# An antibody Fv against EthD, one round at a time

The target is EthD, an ethyl tert-butyl ether degradation protein from Alphaproteobacteria. The site is built around a helix and the loop that follows it, with neighboring strand residues, and it mixes nonpolar surface with acidic side chains.

Target sequence: MKNYAYVVLSNPVPGRDQEYNDWYSNRHLADVVAVPGFVSAQRFRLVDPEAEDAPHQRYMAIYRMQTDDPSAIVAELQTLVETGQMEMSDAFSQSDMAIHLYEEITPVVEV

Starting Fv: VH: QVQLVQSGAEVKKPGSSVKVSCKASGYTFLFDRVSWVRQAPGQGLEYLGYIFFGAGRTNYNDKFKGRVTITADKSTSTAYMELSSLRSEDTAVYYCARSRAGFFFSELLVWGQGTMVTVSS VL: DVVMTQSPLSLPVTLGQPASISCRSSQSLVNSNGNTFLYWFQQRPGQSPRRLIYKNNKLSSGVPDRFSGSGSGTDFTLKISRVEAEDVGVYYCMQSLNLSRTFGQGTKLEIK

Folding the sequences together gives this model.
Amino acid sequence: MKNYAYVVLSNPVPGRDQEYNDWYSNRHLADVVAVPGFVSAQRFRLVDPEAEDAPHQRYMAIYRMQTDDPSAIVAELQTLVETGQMEMSDAFSQSDMAIHLYEEITPVVEV
Amino acid sequence: QVQLVQSGAEVKKPGSSVKVSCKASGYTFLFDRVSWVRQAPGQGLEYLGYIFFGAGRTNYNDKFKGRVTITADKSTSTAYMELSSLRSEDTAVYYCARSRAGFFFSELLVWGQGTMVTVSS
Amino acid sequence: DVVMTQSPLSLPVTLGQPASISCRSSQSLVNSNGNTFLYWFQQRPGQSPRRLIYKNNKLSSGVPDRFSGSGSGTDFTLKISRVEAEDVGVYYCMQSLNLSRTFGQGTKLEIK
């Protein structure tokens, strides 16, 4: 098995920030981590959205995965949403979403 | 803009097989899903199945399970649909259609031009 | 399989007037979470299909807002508020419940 970071950059639908953040932080992270192969999840907010080179997305979720096949886990996640087994908020802007998969190349380094 | 380009028209005998290709122009992401839909002349749309491009996981319409095989070649950004034991009622235009990678409820967004398959003796 | 039944199968409409297309499913397309597994597609003459609506009432990108979807349970409607010449074609509903996908028979919209 290998370790991966599944990174999702996103925005709320304009004017629905609180609904988006409440759903994401209080429901969605736990729902995703419950899928076998996910280890942990954490959300982050862009510190300086006004910077000239700032990404378009103001929020990031990092999911840690341990698996032989990360594509299969992502396919399962999509299936759960599209069969209604995992709830998605209408305040989540899919048009702004960007997704990246990274392979772990070092162990966790701690102080 | 991403485009899907399908292979050319085919004329086949009953009992043979056909393999239709669907090549994505531009980058194909690991989380793309490619679906296949057909349309018999003068008739409506019929769903055949899909493949998750990176995972290789498929789902088939039970009507065609056992006759349809959907595959993907990551190195060429190409999906394939093979239909075996062809009958005259399999005469149709076969479409591929792509989701947006990693997006939910994004299936059947980008369509290929269609491939006419004619089954006649 | 979930059977999708459209009406009418042929719909002549006067340019600039509204149009309404009905789609009925053999079972509810609404999940326990309230999601509705219903899509609408348009196929113009000689073209590949184009997705108009997902989740019953959400417009796909680039689709004009004169198109709208409504309905619940087993009964769904696609509306065009003012028909334009470019709207000629065949319209299909599709269900996506439980990994299944079946289309309605299609409704041919024509300008009379």
């Amino acid at each position: 098995m290998k370790n991966y970071a599944y990174v999702v950059l996103s925005n709320p639908v304009p004017g629905r920030d609180q609904e988006y953040n409440d759903w994401y932080s209080n429901r969605h992270l736990a729902d995703v981590v419950a899928v076998p192969g996910f280890v942990s999840a954490q959300r982050f907010r862009l510190v300086d959205p006004e910077a000239e080179d700032a990404p378009h997305q103001r929020y990031m979720a990092i999911y840690r995965m341990q698996t032989d096949d990360p594509s299969a886990i992502v396919a399962e996640l999509q299936t759960l949403v599209e069969t209604g087994q995992m709830e998605m908020s209408d305040a989540f802007s899919q048009s702004d979403m960007a997704i990246h998969l990274y392979e772990e190349i070092t162990p966790v380094v701690e102080v | 803009q991403v485009q899907l380009v399908q292979s050319g028209a085919e004329v086949k005998k009953p009992g043979s097989s056909v393999k239709v290709s669907c090549k994505a122009s531009g980058y194909t992401f690991l989380f793309d899903r490619v679906s296949w839909v057909r349309q018999a002349p003068g008739q409506g749309l019929e769903y055949l199945g899909y493949i998750f491009f990176g995972a290789g996981r498929t789902n088939y319409n039970d009507k065609f399970k056992g006759r349809v095989t959907i595959t993907a070649d990551k190195s060429t950004s190409t999906a394939y649909m093979e239909l075996s034991s062809l009958r005259s009622e399999d005469t149709a235009v076969y479409y591929c259609a792509r989701s947006r990678a990693g997006f939910f409820f994004s299936e059947l967004l980008v369509w290929g031009q269609g491939t006419m398959v004619t089954v006649s003796s | 399989d979930v059977v999708m039944t459209q009406s009418p199968l042929s719909l002549p409409v006067t340019l600039g007037q509204p149009a309404s297309i009905s789609c009925r499913s053999s079972q509810s397309l609404v999940n326990s979470n309230g999601n509705t597994f219903l899509y609408w597609f348009q196929q113009r003459p000689g073209q590949s299909p184009r997705r108009l609506i997902y989740k019953n009432n959400k417009l796909s990108s680039g689709v004009p807002d004169r198109f709208s979807g409504s309905g619940s349970g087993t009964d769904f409607t696609l509306k065009i508020s003012r028909v334009e010449a470019e709207d000629v074609g065949v319209y299909y509903c599709m269900q996506s419940l439980n990994l299944s996908r079946t289309f309605g028979q299609g409704t041919k919209l024509e300008i009379k």

HC and LC denote the binder's heavy and light chains, each numbered sequentially. All structures and effects on binding described here are computed by a model, and none has been measured. Each round makes one or more substitutions in the incumbent, the best design so far.

In the starting model, aromatic HC side chains lie along the target helix, while HC Arg33 and HC Arg57 form salt bridges with target Glu82 and Glu76, respectively. The LC meets the end of the helix and the adjoining loop.

## CDR-H3 and the helix face

Round 1 makes HC Arg100Lys in CDR-H3, and predicted affinity is lower. The arginine has no stable contact with EthD, yet with lysine the model cannot place the binder reliably. Since the charge is preserved, arginine's shape or hydrogen bonding may support the loop, but the contacts do not explain the loss.

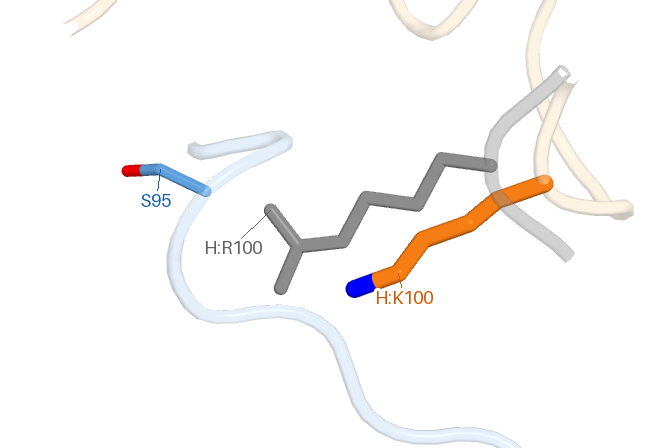
HC Arg100Lys near target Ser95, with the old side chain in gray, the new one in orange and the target in blue. In every panel, a dashed line is a polar contact in that particular model; a bond that most other predictions lack is treated as absent in the text.

Round 2 combines HC Ala55Pro in CDR-H2, HC Ala101Leu and HC Phe103Ile in CDR-H3, and LC Asn35Asp in CDR-L1. Together they are predicted to boost binding, and all enter the incumbent. Where HC Ala101 only grazed target Ile99, the longer leucine lies against target Val74, Ala75 and Gln78. HC Pro55 adds target Ser71 to the existing contact with target Ala72. HC Ile103 keeps target Met97 but gives up Gln94, and LC Asp35 loses a faint contact with target Gly84.

Elsewhere, the HC Gly102 backbone gains a hydrogen bond to target Gln78, and LC Arg101 gains a salt bridge to target Glu82. HC Phe104 lets go of target Leu77, and HC Phe105 of target Glu82. Fuller nonpolar coverage of the helix plausibly helps, although this round cannot credit any single substitution.

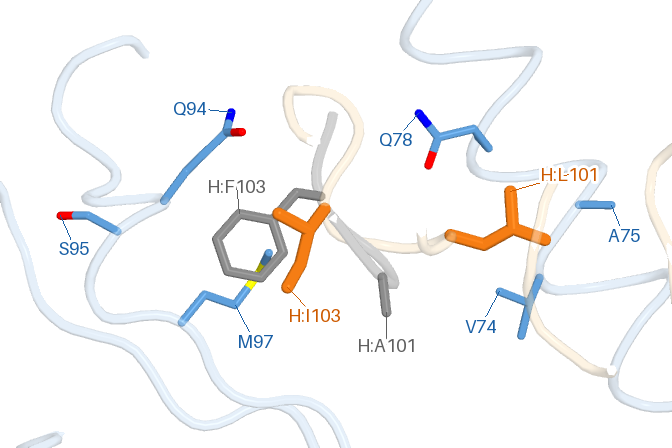
HC Phe103Ile and HC Ala101Leu with target Val74, Ala75, Gln78, Gln94, Ser95 and Met97.

Round 3 tries HC Phe104Gln in CDR-H3 and yields a predicted loss. The phenylalanine rests on target Gln78 and Val81, whereas the glutamine lies against target Gln94. A flexible, polar amide is probably a poor replacement for a broad ring covering the helix.

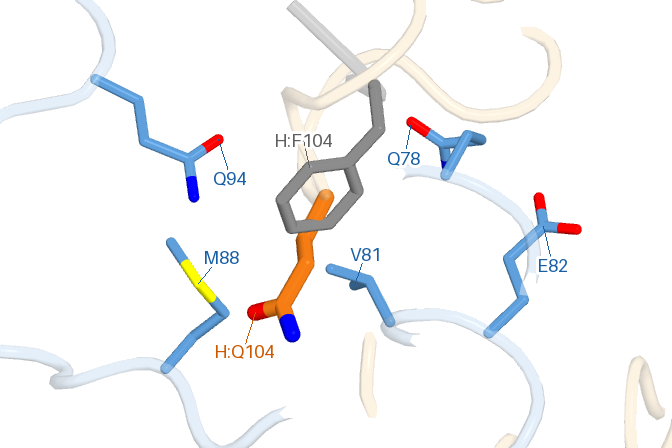
HC Phe104Gln among target Gln78, Val81, Glu82, Met88 and Gln94.

## CDR-H1, CDR-H2 and their surroundings

In round 4, HC Arg33Thr in CDR-H1 is predicted to diminish binding sharply. The arginine forms a salt bridge with target Glu82, and the threonine variant has no dependable modelled placement. Threonine is short and neutral, so it presumably cannot supply either the reach or the charge that this pairing needs.

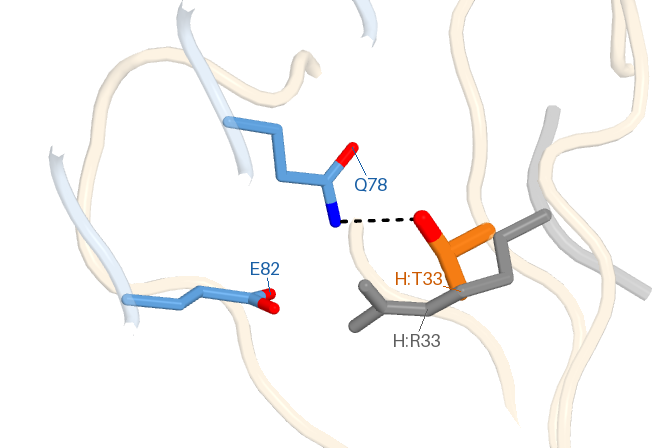
HC Arg33Thr with target Gln78 and Glu82.

Round 5 introduces HC Thr28Ser, also in CDR-H1. Predicted affinity is higher, and the serine is carried forward. The substitution removes a methyl group and keeps the hydroxyl. Neither residue engages EthD consistently, so the contacts leave this gain unexplained.

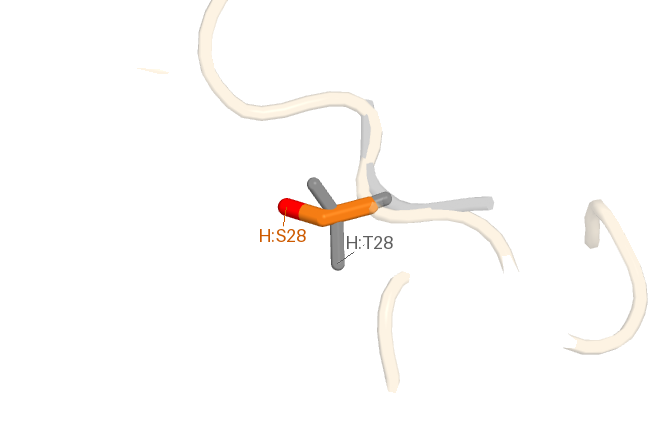
HC Thr28Ser, with no target residue near enough to draw.

Round 6 pairs HC Gly54Gln in CDR-H2 with LC Tyr54Thr in the framework, for a large predicted loss. In the incumbent, the glycine skims target Asp69 and Ser71, and the tyrosine brushes target Gln94. The variant cannot be positioned with confidence. Glutamine might crowd the start of the helix or strain a turn suited to glycine, and threonine might remove support provided by the ring, but the effects cannot be separated.

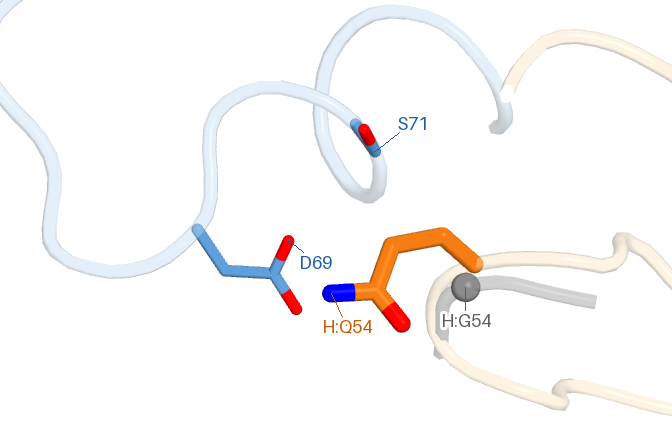
HC Gly54Gln beside target Asp69 and Ser71.

## Along the CDR-H3 loop

Round 7 tests HC Gly102Asn, which is predicted to diminish binding. The glycine's backbone hydrogen bond to target Gln78 disappears, and the asparagine makes only a glancing contact with target Ile99. Lacking a side chain, glycine probably lets the loop approach the helix closely enough to form that bond.

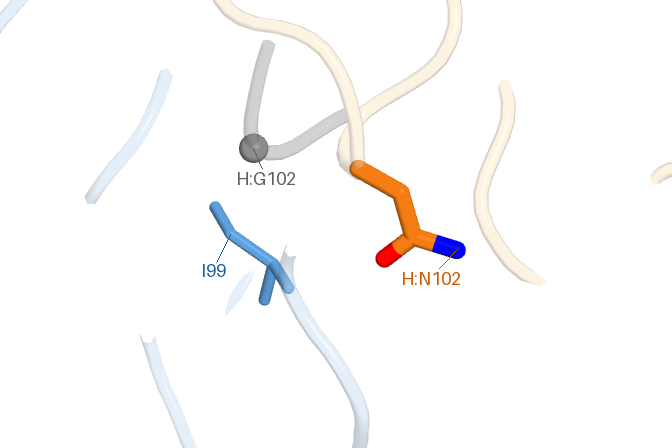
HC Gly102Asn near target Ile99, with the old binder laid onto the new pose.

With HC Leu109Asp in round 8, predicted affinity is lower. Neither side chain holds a contact with EthD from this position near the end of CDR-H3. The cause may therefore be indirect, such as a charge disturbing nonpolar packing at the base of the loop.

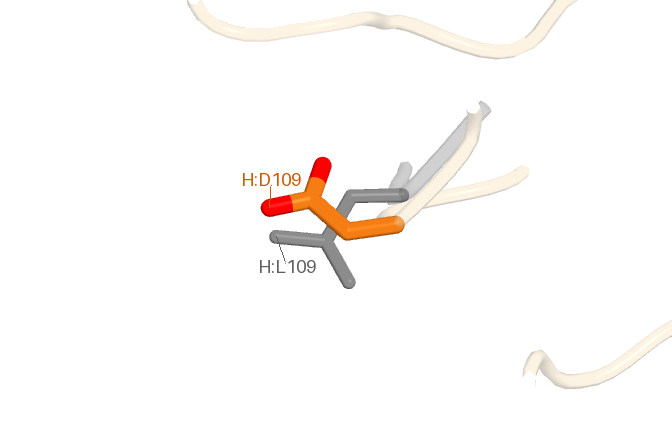
HC Leu109Asp, with no target residue within drawing range.

Round 9 joins HC Phe52Val in CDR-H2 to HC Phe104Glu in CDR-H3, and predicted affinity is far lower. In the current incumbent, HC Phe52 covers target Ala75. HC Phe104 nestles among target Leu77, Gln78, Val81 and Met88, with its backbone hydrogen bonded to that glutamine. With both rings gone, the model finds no convincing arrangement. Burying a carboxylate in a largely nonpolar patch should be costly, which agrees with round 3, though the smaller valine may also contribute.

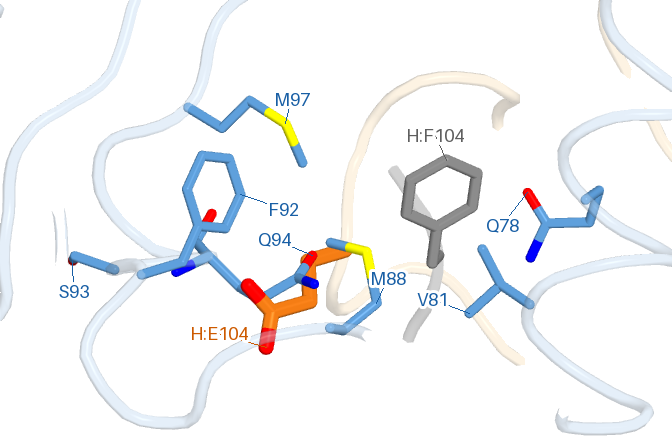
HC Phe104Glu laid onto the earlier design's pose, with target residues including Gln78, Val81, Met88, Gln94 and Met97.

## The light chain and CDR-H2 flanks

Round 10 makes the framework substitution LC Tyr54His, leaving predicted affinity essentially unchanged, so the incumbent stays. The tyrosine's marginal contact with target Gln94 vanishes, and histidine establishes nothing lasting in its place. That contact seems dispensable, although tolerance of another ring does not tell us whether the threonine of round 6 is harmless.

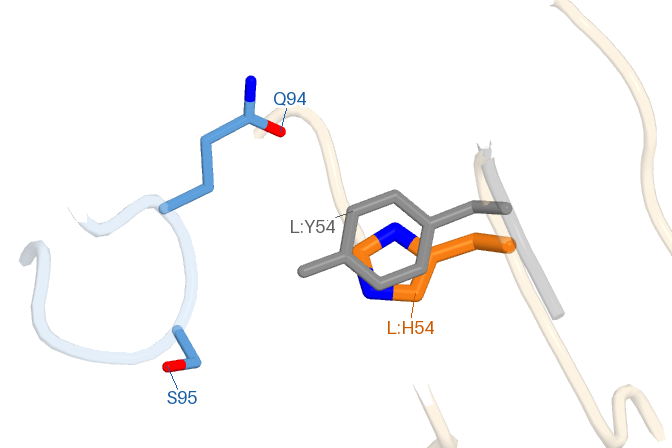
LC Tyr54His near target Gln94 and Ser95.

Round 11 brings LC Arg101Leu in CDR-L3 and a large predicted loss. The salt bridge to target Glu82 is gone, and leucine finds no regular partner. LC Asn31 now touches target Gly84 and LC Leu99 reaches target Thr79, while HC Phe31 loses target Pro70. Read alongside round 4, this suggests that target Glu82 is best served by a positive partner from each chain, and that extra packing nearby does not compensate.

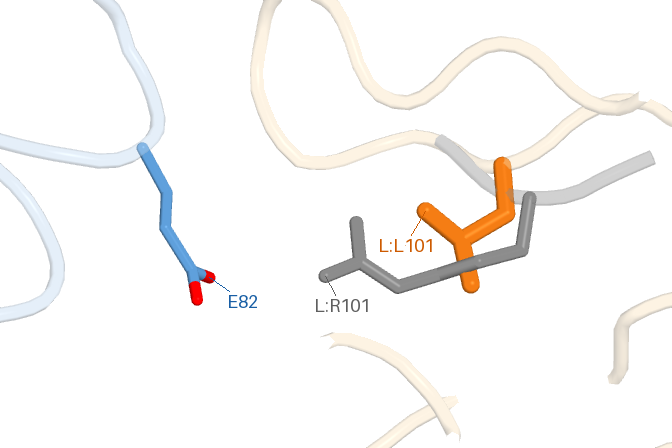
LC Arg101Leu with target Glu82.

Round 12 applies HC Pro55Ala, restoring the starting CDR-H2 residue, and is predicted to diminish binding. Proline sits against target Ser71 and Ala72. Alanine keeps the latter contact but meets the serine through a backbone hydrogen bond instead. This reversal isolates one part of round 2 and supports the proline, whose ring may both add surface and stiffen the loop.

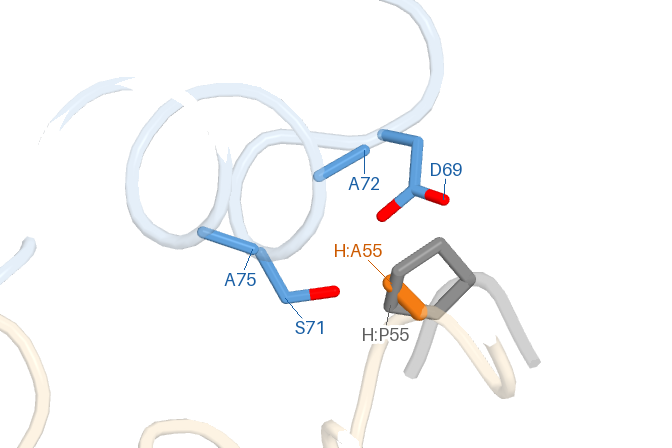
HC Pro55Ala with target Asp69, Ser71, Ala72 and Ala75.

Round 13 places LC Lys58Tyr in CDR-L2, giving a predicted gain and a new incumbent. Although the lysine pairs with target Asp90 in the starting model, it has no persistent contact by this stage. The tyrosine just reaches that aspartate. So light a touch is at most a partial explanation.

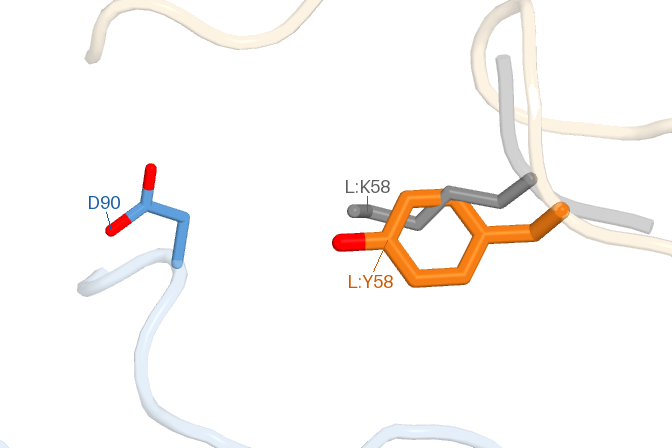
LC Lys58Tyr near target Asp90.

## Around target Glu82

Round 14 combines HC Arg33Lys in CDR-H1 with HC Phe52Gln in CDR-H2, and predicted affinity is much lower. Lysine preserves the salt bridge to target Glu82. Glutamine keeps the ring's contact with target Ala75, loses that with target Gln78, and hydrogen bonds to target Thr79 and the Ala75 backbone.

Farther away, HC Pro55, Phe104 and Phe105 pick up target Ala75, Met97 and Met88, respectively. However, HC Phe31 leaves target Pro70, and LC Ser32 and Asn33 lose their hydrogen bonds to the backbone of target Gly84 and Met86. Either substitution could be shifting the fit. A retained charge and new hydrogen bonds do not guarantee a better prediction.

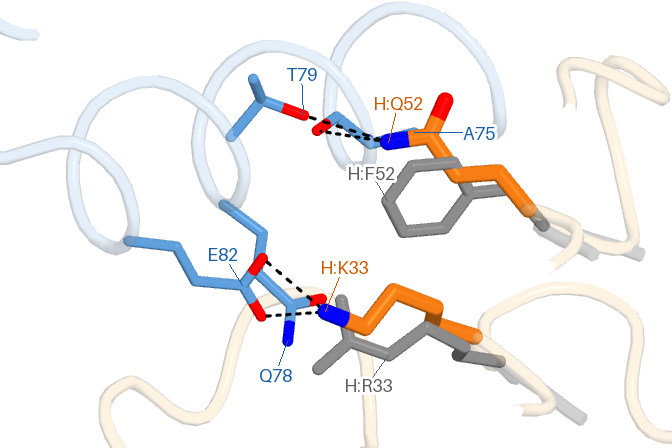
HC Phe52Gln and HC Arg33Lys with target Ala75, Gln78, Thr79 and Glu82.

In round 15, LC Phe37Asn in CDR-L1 and LC Leu99Ser in CDR-L3 leave predicted affinity about level, and neither is kept. The phenylalanine's packing against target Glu82 and the leucine's against target Thr83 both disappear, with the serine merely grazing the glutamate. Meanwhile, HC Arg57 gains a hydrogen bond to target Thr79, and HC Ile103 moves from target Met97 to Ile99. The lost contacts may matter little, or these adjustments may offset them.

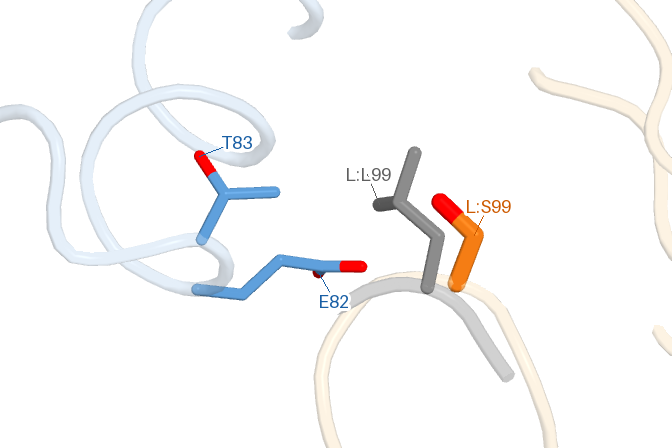
LC Leu99Ser beside target Glu82 and Thr83.

Round 16 couples HC Leu108Pro in CDR-H3 with LC Phe37Leu in CDR-L1. The pair is predicted to boost binding and joins the incumbent. HC position 108 has no sustained target contact before or after, and LC Leu37 only brushes target Glu82, where the ring lay against it. HC Phe105 now rests on that glutamate, and the like charge of HC Glu107 is no longer close to it. LC Asn33 also gains packing with target Gly84, and LC Tyr58 hydrogen bonds to target Asp90. A rearrangement that eases repulsion could explain the gain, but neither substitution is tested alone.

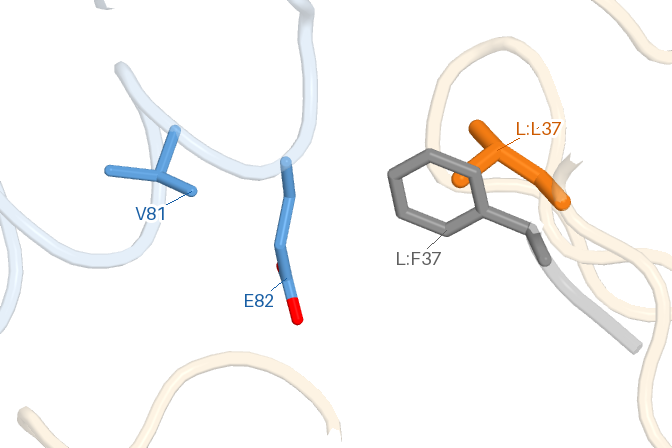
LC Phe37Leu with target Val81 and Glu82.

## The whole interface

The round 16 incumbent is the best design overall, with far higher predicted affinity than the start and a confidently modelled interface. It carries HC Thr28Ser, Ala55Pro, Ala101Leu, Phe103Ile and Leu108Pro, together with LC Asn35Asp, Phe37Leu and Lys58Tyr.

Final Fv: VH: QVQLVQSGAEVKKPGSSVKVSCKASGYSFLFDRVSWVRQAPGQGLEYLGYIFFGPGRTNYNDKFKGRVTITADKSTSTAYMELSSLRSEDTAVYYCARSRLGIFFSEPLVWGQGTMVTVSS VL: DVVMTQSPLSLPVTLGQPASISCRSSQSLVNSNGDTLLYWFQQRPGQSPRRLIYKNNYLSSGVPDRFSGSGSGTDFTLKISRVEAEDVGVYYCMQSLNLSRTFGQGTKLEIK

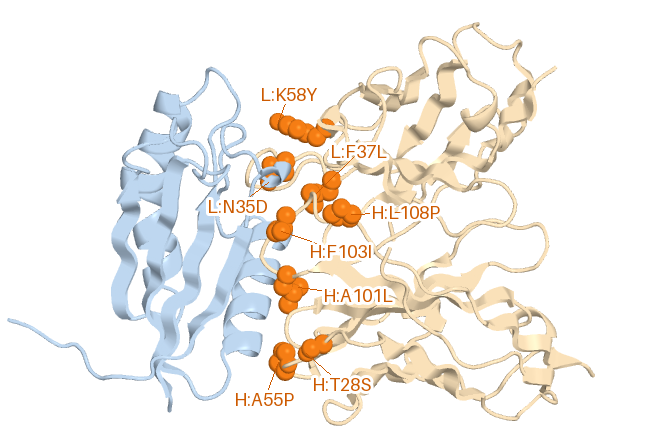
The final complex, with EthD in pale blue, the binder in pale orange and side chains that differ from the start as orange spheres.

## What EthD asks of a binder

The predictions favor positive charge around target Glu82, supplied by HC Arg33 and LC Arg101. Replacing either with a neutral residue brings a large predicted loss. Salt bridges from HC Arg57 to target Glu76 and from LC Lys55 to target Asp90 fit the same pattern, though neither is tested directly.

Along the helix, they favor nonpolar coverage: an aromatic ring at HC 104 against target Leu77, Gln78, Val81 and Met88, and proline at HC 55 against target Ser71 and Ala72. HC Phe31, Phe52 and Leu101 extend this surface, although their separate contributions are unknown. Glycine at HC 102 appears to let the backbone reach target Gln78. At the edges, the model prefers tyrosine to lysine at LC 58 and serine to threonine at HC 28, while LC 37 and 99 seem more forgiving.

The predictions argue against polar or acidic replacements for the helix-facing rings, added bulk at HC 102 and, more tentatively, negative charge near target Glu82. They also favor keeping HC Arg100 and Leu109, where substitutions lower predicted affinity even though neither residue has a stable contact with EthD.